Designing an antibody Fv against a bacterial BolA-like protein

The target is a bacterial BolA-like protein, with this sequence: MAMREADLRAAITTAFPGAEVTITDLAGDGDHFAAHVVCESFRGMTRVAQHKAVYAALGGRMGGELHALQLTTAIPS

The site is a largely helical patch bordered by loops and a strand. The starting binder is an antibody Fv, its heavy (HC) and light (LC) chains each numbered sequentially: VH: QVQLQESGPGLVKPSQTLSLTCSFSGFSLSASNTYVGWIRQPSGKGLEWLAHILGDGLTIYNPSLKSRLTISKDTSKNQVSLKITSVTAADTAVYFCAHEEFSEELSSYWGQGTLVTVSS VL: DIQMTQSTSSLSASVGDRVTITCRASQSVGTNLNWYQQKPGKAVKLLIYYASSLQSGVPSRFSGSGSGTDYTLTISSLQQEDFATYFCQQEGSLPLTFGQGTKLEIK

Here is the predicted structure of the unmutated complex.
């Protein structure tokens, strides 16, 4: 799978306008990423719902294999 | 394989503190996308969610009971505990613990439940 | 709080029947809805997550549908082991809430 950081960022920012997105390449290998997504639309949602919404935005764009992503979500302070 | 088992006192007197333990195997409660929670069911009634603790340590409580509940985990023993203070007859129920892991997919596994009766 | 309503508390059916159990949310929960099966003295079993996705190991005769406020669980051809109580549960917002349950009985 080719380097996907830009695709990951684009998918999230398209699905969550105004979100603050931080992406880290965990091993510098272009293969394992952490994403931190801060979005007002997460307010009132469970963490389960927040994670589900992000994975839905990433659907088939990552080849359907998202277990290489370490995801955290938050609402703006 | 994922397994959870509840243990509790069986009988508790009113005004006392109810202590429950969930012992589990087949997973680690350490990731931010996992939790163990407690749900109860009074006889012949519906299920009521009480609390859960996430792998990163965040605790979440049902607001209707939050002043009486404490959930905690002991990672060295693969256990999650729930305490309910100042119990009354209304706290008589079967108590379940349940594990959930969530990502693109979701999995959930429950214990068989343990009956707690609050009676003088 | 989001109330989950299962309007039918008890339903009688025969082996081989197609059975539909309904659940209504007082506010939209999107697809953040789970279906569980409960039998006396047994661990509760997740059947359907995210409204329509089947948990691994669950027979394909089970299916779920709906988004928003109206949800259904369907058993396409009822088997002897399917007689149980079925609960919907929303996981979109806190507190987590369950429907009252629908008991599926033989006959």
């Amino acid at each position: 799978m080719a380097m996907r950081e830009a695709d990951l960022r684009a998918a999230i920012t398209t699905a969550f306008p105004g979100a603050e997105v931080t992406i880290t390449d965990l091993a510098g290998d272009g293969d394992h990423f952490a994403a931190h997504v801060v979005c007002e639309s997460f307010r009132g949602m469970t963490r389960v719902a927040q994670h589900k919404a992000v994975y839905a935005a990433l659907g088939g764009r990552m080849g359907g294999e998202l277990h290489a992503l370490q995801l955290t979500t938050a609402i703006p302070s | 394989q994922v397994q959870l088992q509840e243990s509790g006192p069986g009988l508790v007197k009113p005004s006392q503190t109810l202590s429950l333990t969930c012992s589990f195997s087949g997973f680690s409660l350490s990731a931010s996308n996992t939790y163990v929670g407690w749900i109860r069911q009074p006889s012949g009634k519906g299920l009521e969610w009480l609390a859960h603790i996430l792998g990163d340590g965040l605790t979440i409580y049902n607001p209707s009971l939050k002043s009486r509940l404490t959930i905690s985990k002991d990672t060295s023993k693969n256990q999650v505990s729930l305490k309910i203070t100042s119990v009354t007859a209304a706290d008589t129920a079967v108590y379940f613990c349940a594990h959930e892991e969530f990502s693109e997919e979701l999995s959930s596994y429950w214990g068989q439940g343990t009956l707690v009766t609050v009676s003088s | 709080d989001i109330q989950m309503t299962q309007s039918t508390s008890s339903l009688s059916a025969s082996v081989g029947d197609r059975v539909t159990i309904t659940c209504r949310a007082s506010q939209s929960v999107g697809t953040n809805l789970n279906w569980y099966q409960q039998k006396p003295g047994k661990a509760v079993k997740l059947l359907i997550y995210y409204a329509s996705s089947l948990q691994s190991g669950v027979p394909s005769r089970f299916s779920g549908s709906g988004s928003g406020t109206d949800y259904t669980l369907t058993i396409s051809s009822l088997q002897q082991e399917d007689f149980a109580t079925y609960f919907c549960q929303q996981e979109g917002s806190l507190p987590l809430t369950f429907g009252q349950g629908t008991k599926l009985e033989i006959k």

All structures and binding effects here are computed predictions, not laboratory findings. Residues without a chain label belong to the target. Initially, the HC loops meet R47, V48, H51 and Y55, while the LC loops meet T46, V48, A49 and K52. Each mutant is made from and compared with the best design so far, called the reference.

1. Is HC L58I/F102H going to bind the target worse? Yes, it is predicted to be far worse. In the reference, HC F102 rests against R47, V48 and H51, while HC L58 only grazes R47. The mutant has no reliable placement. Smaller, more polar histidine may suit that surface poorly, though the two mutations cannot be separated.

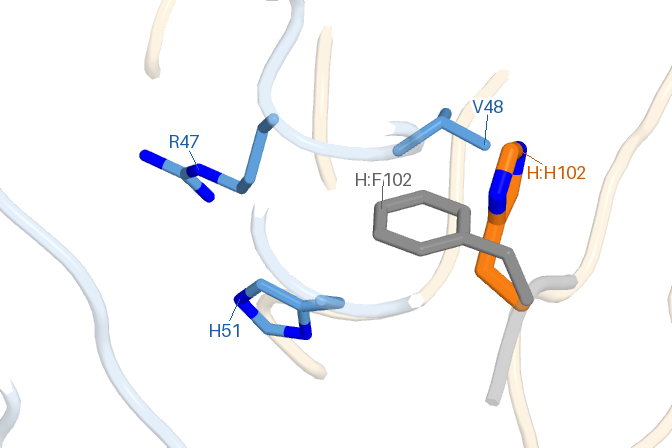
HC F102H is shown with the old side chain in gray, the new one in orange, and target R47, V48 and H51 in blue. The close-ups each come from a single predicted structure, whose polar contacts are dashed; the text goes by what most predictions agree on, which may be fewer bonds.

2. If HC T34Y/LC T31Y were built, would it beat the reference? Probably not; its predicted binding falls far short. LC T31 hydrogen-bonds to K52, and HC T34 makes no lasting target contact. With both enlarged to tyrosine, the binding geometry becomes uncertain, so the contacts cannot say which is responsible.

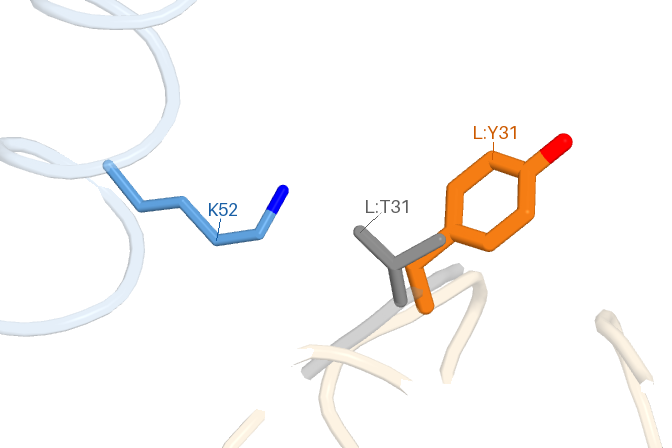
LC T31Y is shown beside target K52.

3. Suppose someone claims that HC E100I/LC G92D binds better than the reference. Do you agree? The prediction does: it binds better. HC E100 skims V48, whereas isoleucine makes no persistent contact, and LC 92 keeps its backbone-to-backbone hydrogen bond with T46. No new contact explains the gain, although removing a charge near nonpolar V48 might help. Both mutations enter the reference.

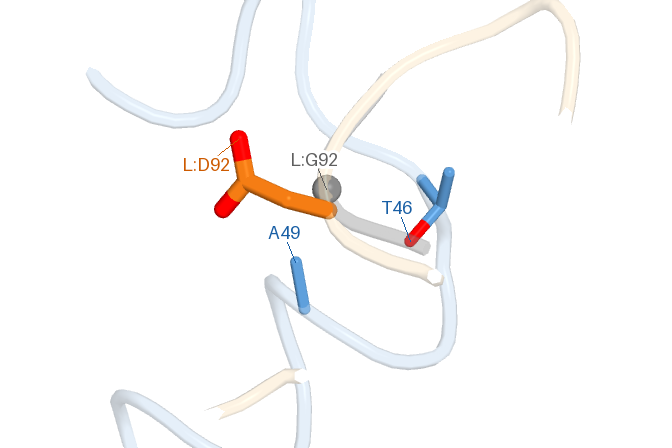
LC G92D is shown with target T46 and A49.

4. Is HC L58E/LC T31Y/LC D92K a gain, a loss or neutral for binding? A predicted gain. HC E58 turns a glancing contact with R47 into a salt bridge, a plausible cause, though not an isolated one. LC K92 retains the backbone bond to T46 despite the charge reversal. LC 31 only brushes K52, before and after; tolerance of tyrosine here casts suspicion on HC T34Y in mutant 2. All three mutations are carried forward.

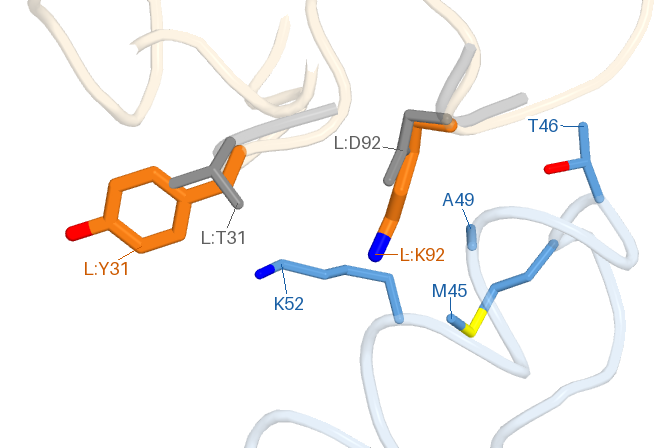
LC D92K/T31Y is shown with target M45, T46, A49 and K52.

5. Will LC N32A/E91H bind worse than the reference? Yes, the modelled binding is much worse. LC N32 lies against A49, while LC E91 touches V48 and makes a backbone hydrogen bond with T46. The mutant cannot be positioned with confidence. Trimming one side chain and putting a ring on the other may disturb the fit at the helix's start.

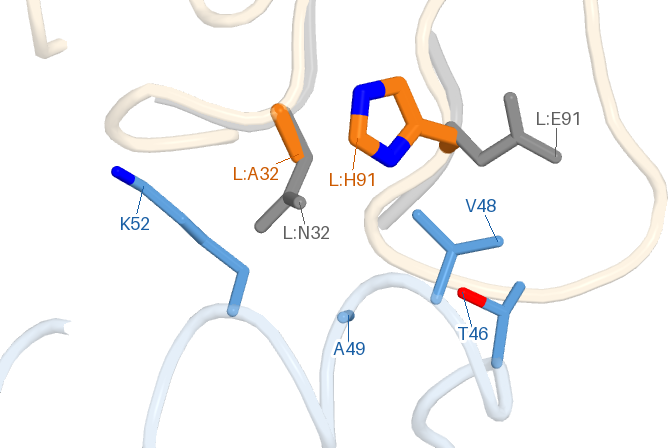
LC E91H/N32A is shown with target T46, V48, A49 and K52.

6. Would HC S32D/LC E91I, once built, outbind the reference? Probably not; it is predicted to fall short. The backbone hydrogen bonds of HC 32 with R47 and LC 91 with T46 survive, but LC I91 loses the packing against V48. Branched isoleucine may lack the necessary reach, though HC D32 could also contribute.

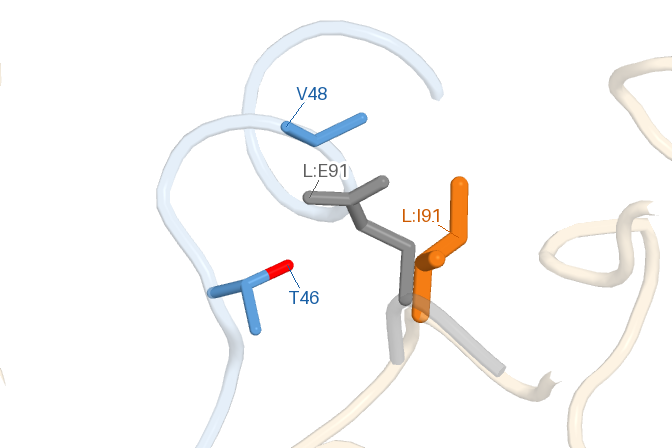
LC E91I is shown with target T46 and V48.

7. Do you agree that HC L54W/LC E91W is a better binder than the reference? The prediction disagrees; it is far worse. HC W54 keeps R47 and adds V48, while LC W91 keeps T46 and V48 and adds A49 and K52. These contacts do not explain the loss. Perhaps the bulky rings strain the loops; touching more need not mean fitting better.

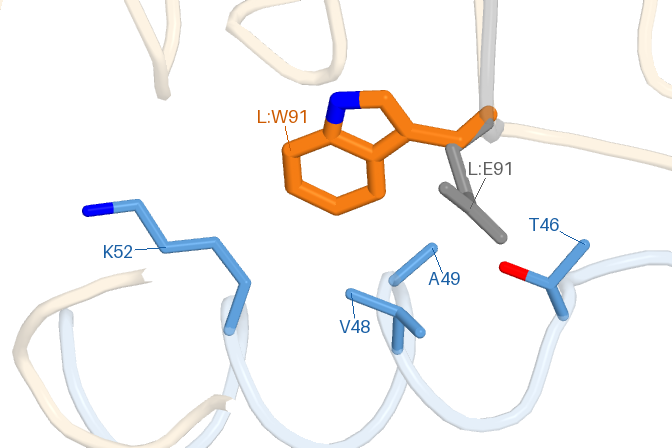
LC E91W is shown with target T46, V48, A49 and K52.

8. Would you call HC S32R/S103I/L106I a gain, a loss or neutral? A large computed loss. HC 32 trades its backbone hydrogen bond with R47 for contact with T72. HC I103 scarcely reaches Y55, where serine sits closely, and HC 106 shifts from grazing V48 to lying against K52. The new contacts apparently cannot repay those surrendered.

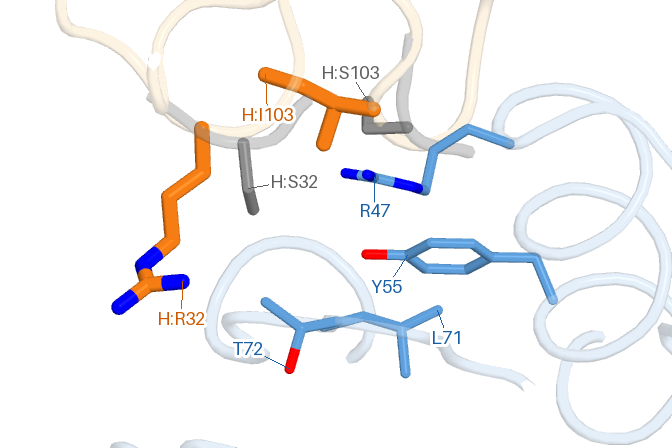
HC S32R/S103I is shown with target R47, Y55, L71 and T72.

9. Is HC S103V/LC E91L going to bind worse? Yes, far worse by prediction. In the reference, HC S103 meets Y55 and LC E91 meets T46 and V48; the mutant finds no dependable arrangement. Both mutations replace polar groups with branched hydrocarbon, which may suit these loops poorly, as mutants 6 and 8 also suggest.

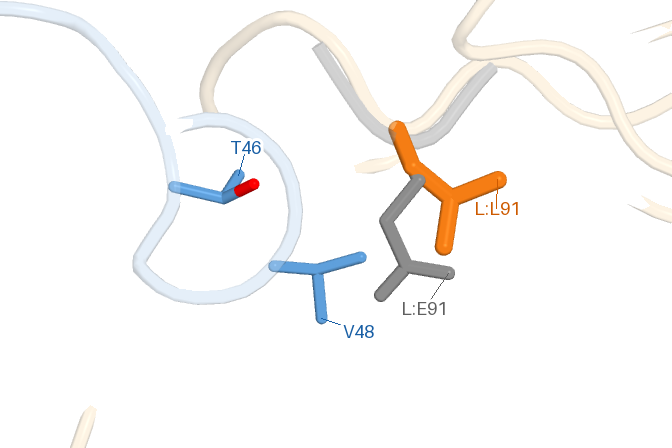
LC E91L is shown with target T46 and V48.

10. Assuming HC L54V/HC E104G/LC E91H were made, would it beat the reference? Probably not; it is expected to trail far behind. The original residues supply HC contacts with R47 and Y55 and LC contacts with T46 and V48. Where the mutant sits is unclear. Valine shortens one side chain and glycine removes another, but LC E91H, shared with mutant 5, could equally be responsible.

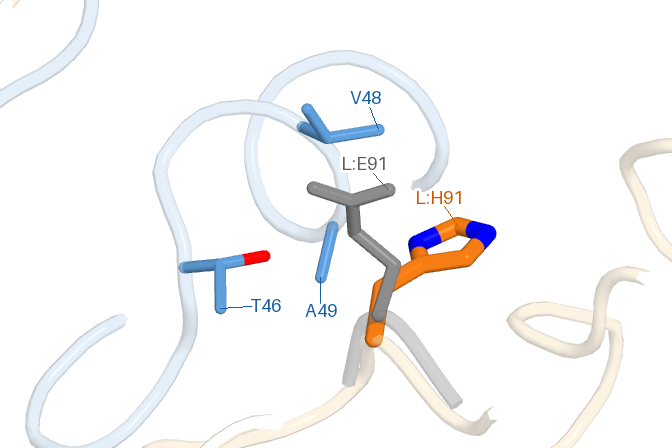
LC E91H is shown with target T46, V48 and A49.

11. Someone says HC Y35R/LC L96Y binds better than the reference. Agree or disagree? Disagree; it is modelled as much worse. HC Y35 only skims V48, as LC L96 does T46, yet the mutant has no trustworthy placement. Such faint contacts explain little. These positions often lie where antibody chains meet, so the mutations may upset support for the loops.

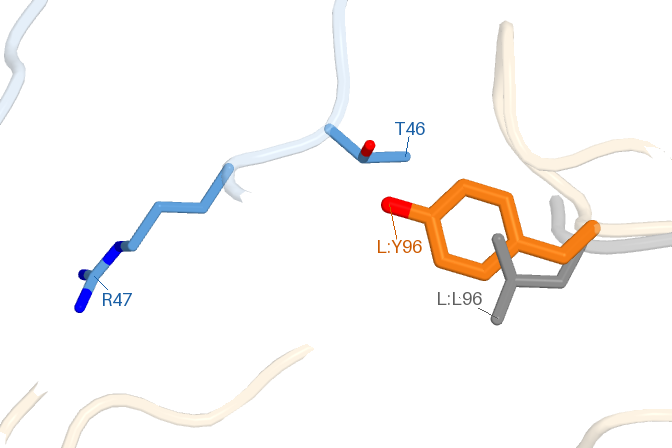
LC L96Y is shown with target T46 and R47.

12. Gain, loss or neutral: which describes HC D56Y/F102Y? A large predicted loss. HC D56 forms a salt bridge with R47 that uncharged tyrosine cannot reproduce. HC F102Y adds a hydroxyl to the ring lying against R47, V48 and H51. Either could hurt, and the mutant's geometry is too uncertain to decide.

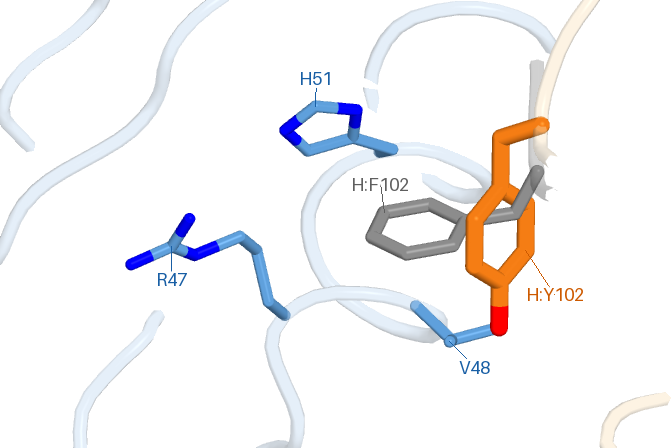
HC F102Y is shown with target R47, V48 and H51.

13. Will HC D56E/HC E104Y/LC N32A bind the target worse? Yes, its computed binding is far worse. HC E56 preserves the R47 salt bridge, and HC Y104 extends beyond Y55 to M62 and L66. However, LC A32 gives up A49, and the unchanged HC S103 loses its packing against Y55. The tyrosine may gain its reach by displacing its neighbour.

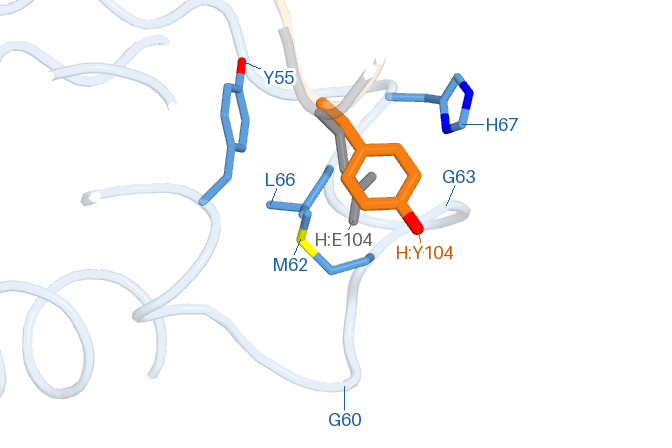
HC E104Y is shown with target Y55, M62, L66 and nearby residues.

14. If we built HC E58Y/F102W, would it outdo the reference? Probably not; it is predicted to fall far short. Tyrosine removes the charge that pairs HC E58 with R47, and tryptophan enlarges the ring facing R47, V48 and H51. No convincing bound arrangement emerges. Lost attraction, crowding or both could be the cause.

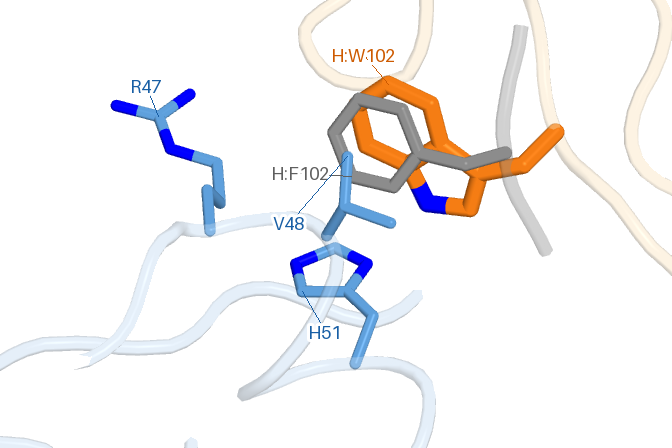
HC F102W is shown with target R47, V48 and H51.

15. Would you accept the claim that HC D56G/LC Y50G/LC L96P binds better than the reference? The prediction rejects it; binding is far worse. The glycines remove the acid paired with R47 and the ring resting on K52. Proline replaces a leucine that just brushes T46, and may distort its loop. With the mutant's placement unresolved, no single mutation can be blamed.

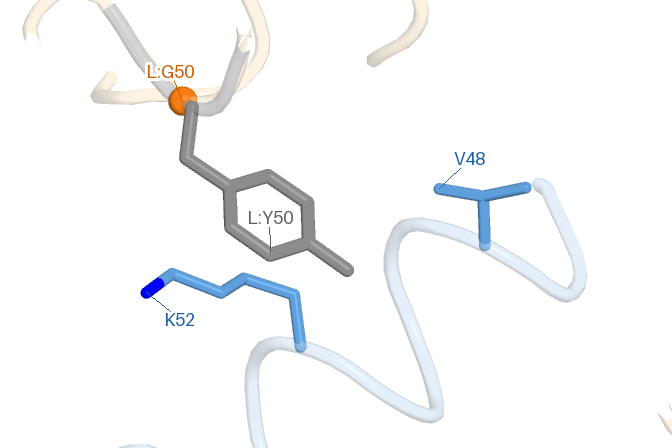
LC Y50G is shown with target V48 and K52.

16. Does HC F102M/LC Y50S count as a gain, a loss or neutral? A large modelled loss. In the reference, HC F102 covers R47, V48 and H51, and LC Y50 lies against K52. The mutant has no well-defined position. Flexible methionine and small serine may be poor substitutes for those flat aromatic faces.

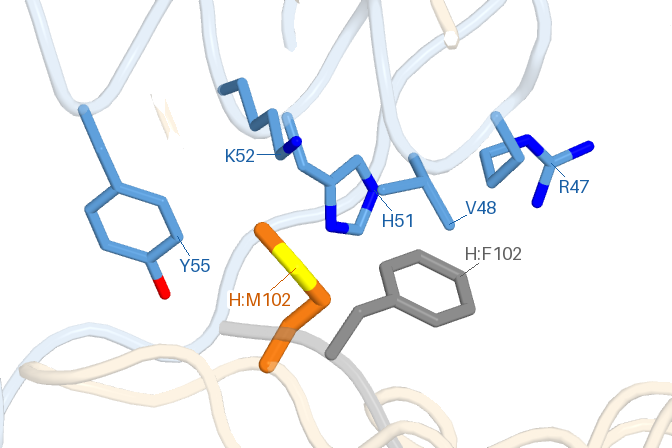
HC F102M is shown with target R47, V48, H51, K52 and Y55.

The best design overall is mutant 4, carrying HC L58E/E100I and LC T31Y/G92K relative to the start: VH: QVQLQESGPGLVKPSQTLSLTCSFSGFSLSASNTYVGWIRQPSGKGLEWLAHILGDGETIYNPSLKSRLTISKDTSKNQVSLKITSVTAADTAVYFCAHIEFSEELSSYWGQGTLVTVSS VL: DIQMTQSTSSLSASVGDRVTITCRASQSVGYNLNWYQQKPGKAVKLLIYYASSLQSGVPSRFSGSGSGTDYTLTISSLQQEDFATYFCQQEKSLPLTFGQGTKLEIK

It is predicted to bind far better than the starting design, with moderate confidence in its interface.

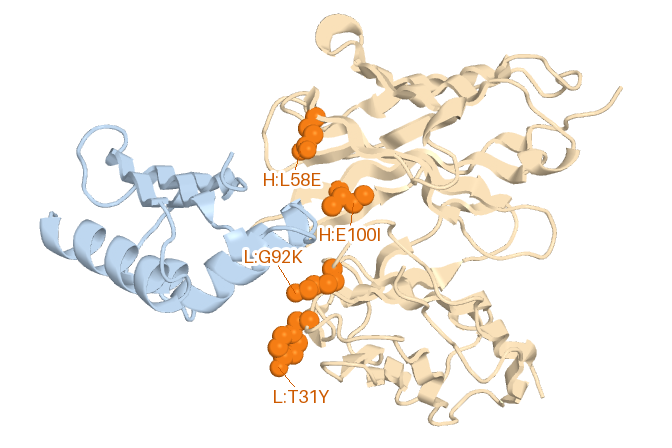
The final complex is shown with the target in pale blue, the binder in pale orange, and side chains that differ from the start as orange spheres.

So what does this target want? Because every mutant combines mutations, preferences at single positions remain inferences. The predictions favor surrounding R47 with acids at HC 56 and 58, leucine at HC 54, and a backbone hydrogen bond involving HC S32. They favor phenylalanine at HC 102 against R47, V48 and H51, tyrosine at LC 50 against K52, and small HC S103 alongside HC E104 at Y55.

Near the helix's start, they favor LC E91 at T46 and V48, polar LC N32 at A49, and nonpolar LC L94 at T46. LC 92 bonds through its backbone and accommodates either charge. The predictions discourage stripping the acids around R47, altering the aromatic contacts or LC E91, disturbing the lightly touching HC Y35 and LC L96 together, and adding bulk merely to reach more of the target.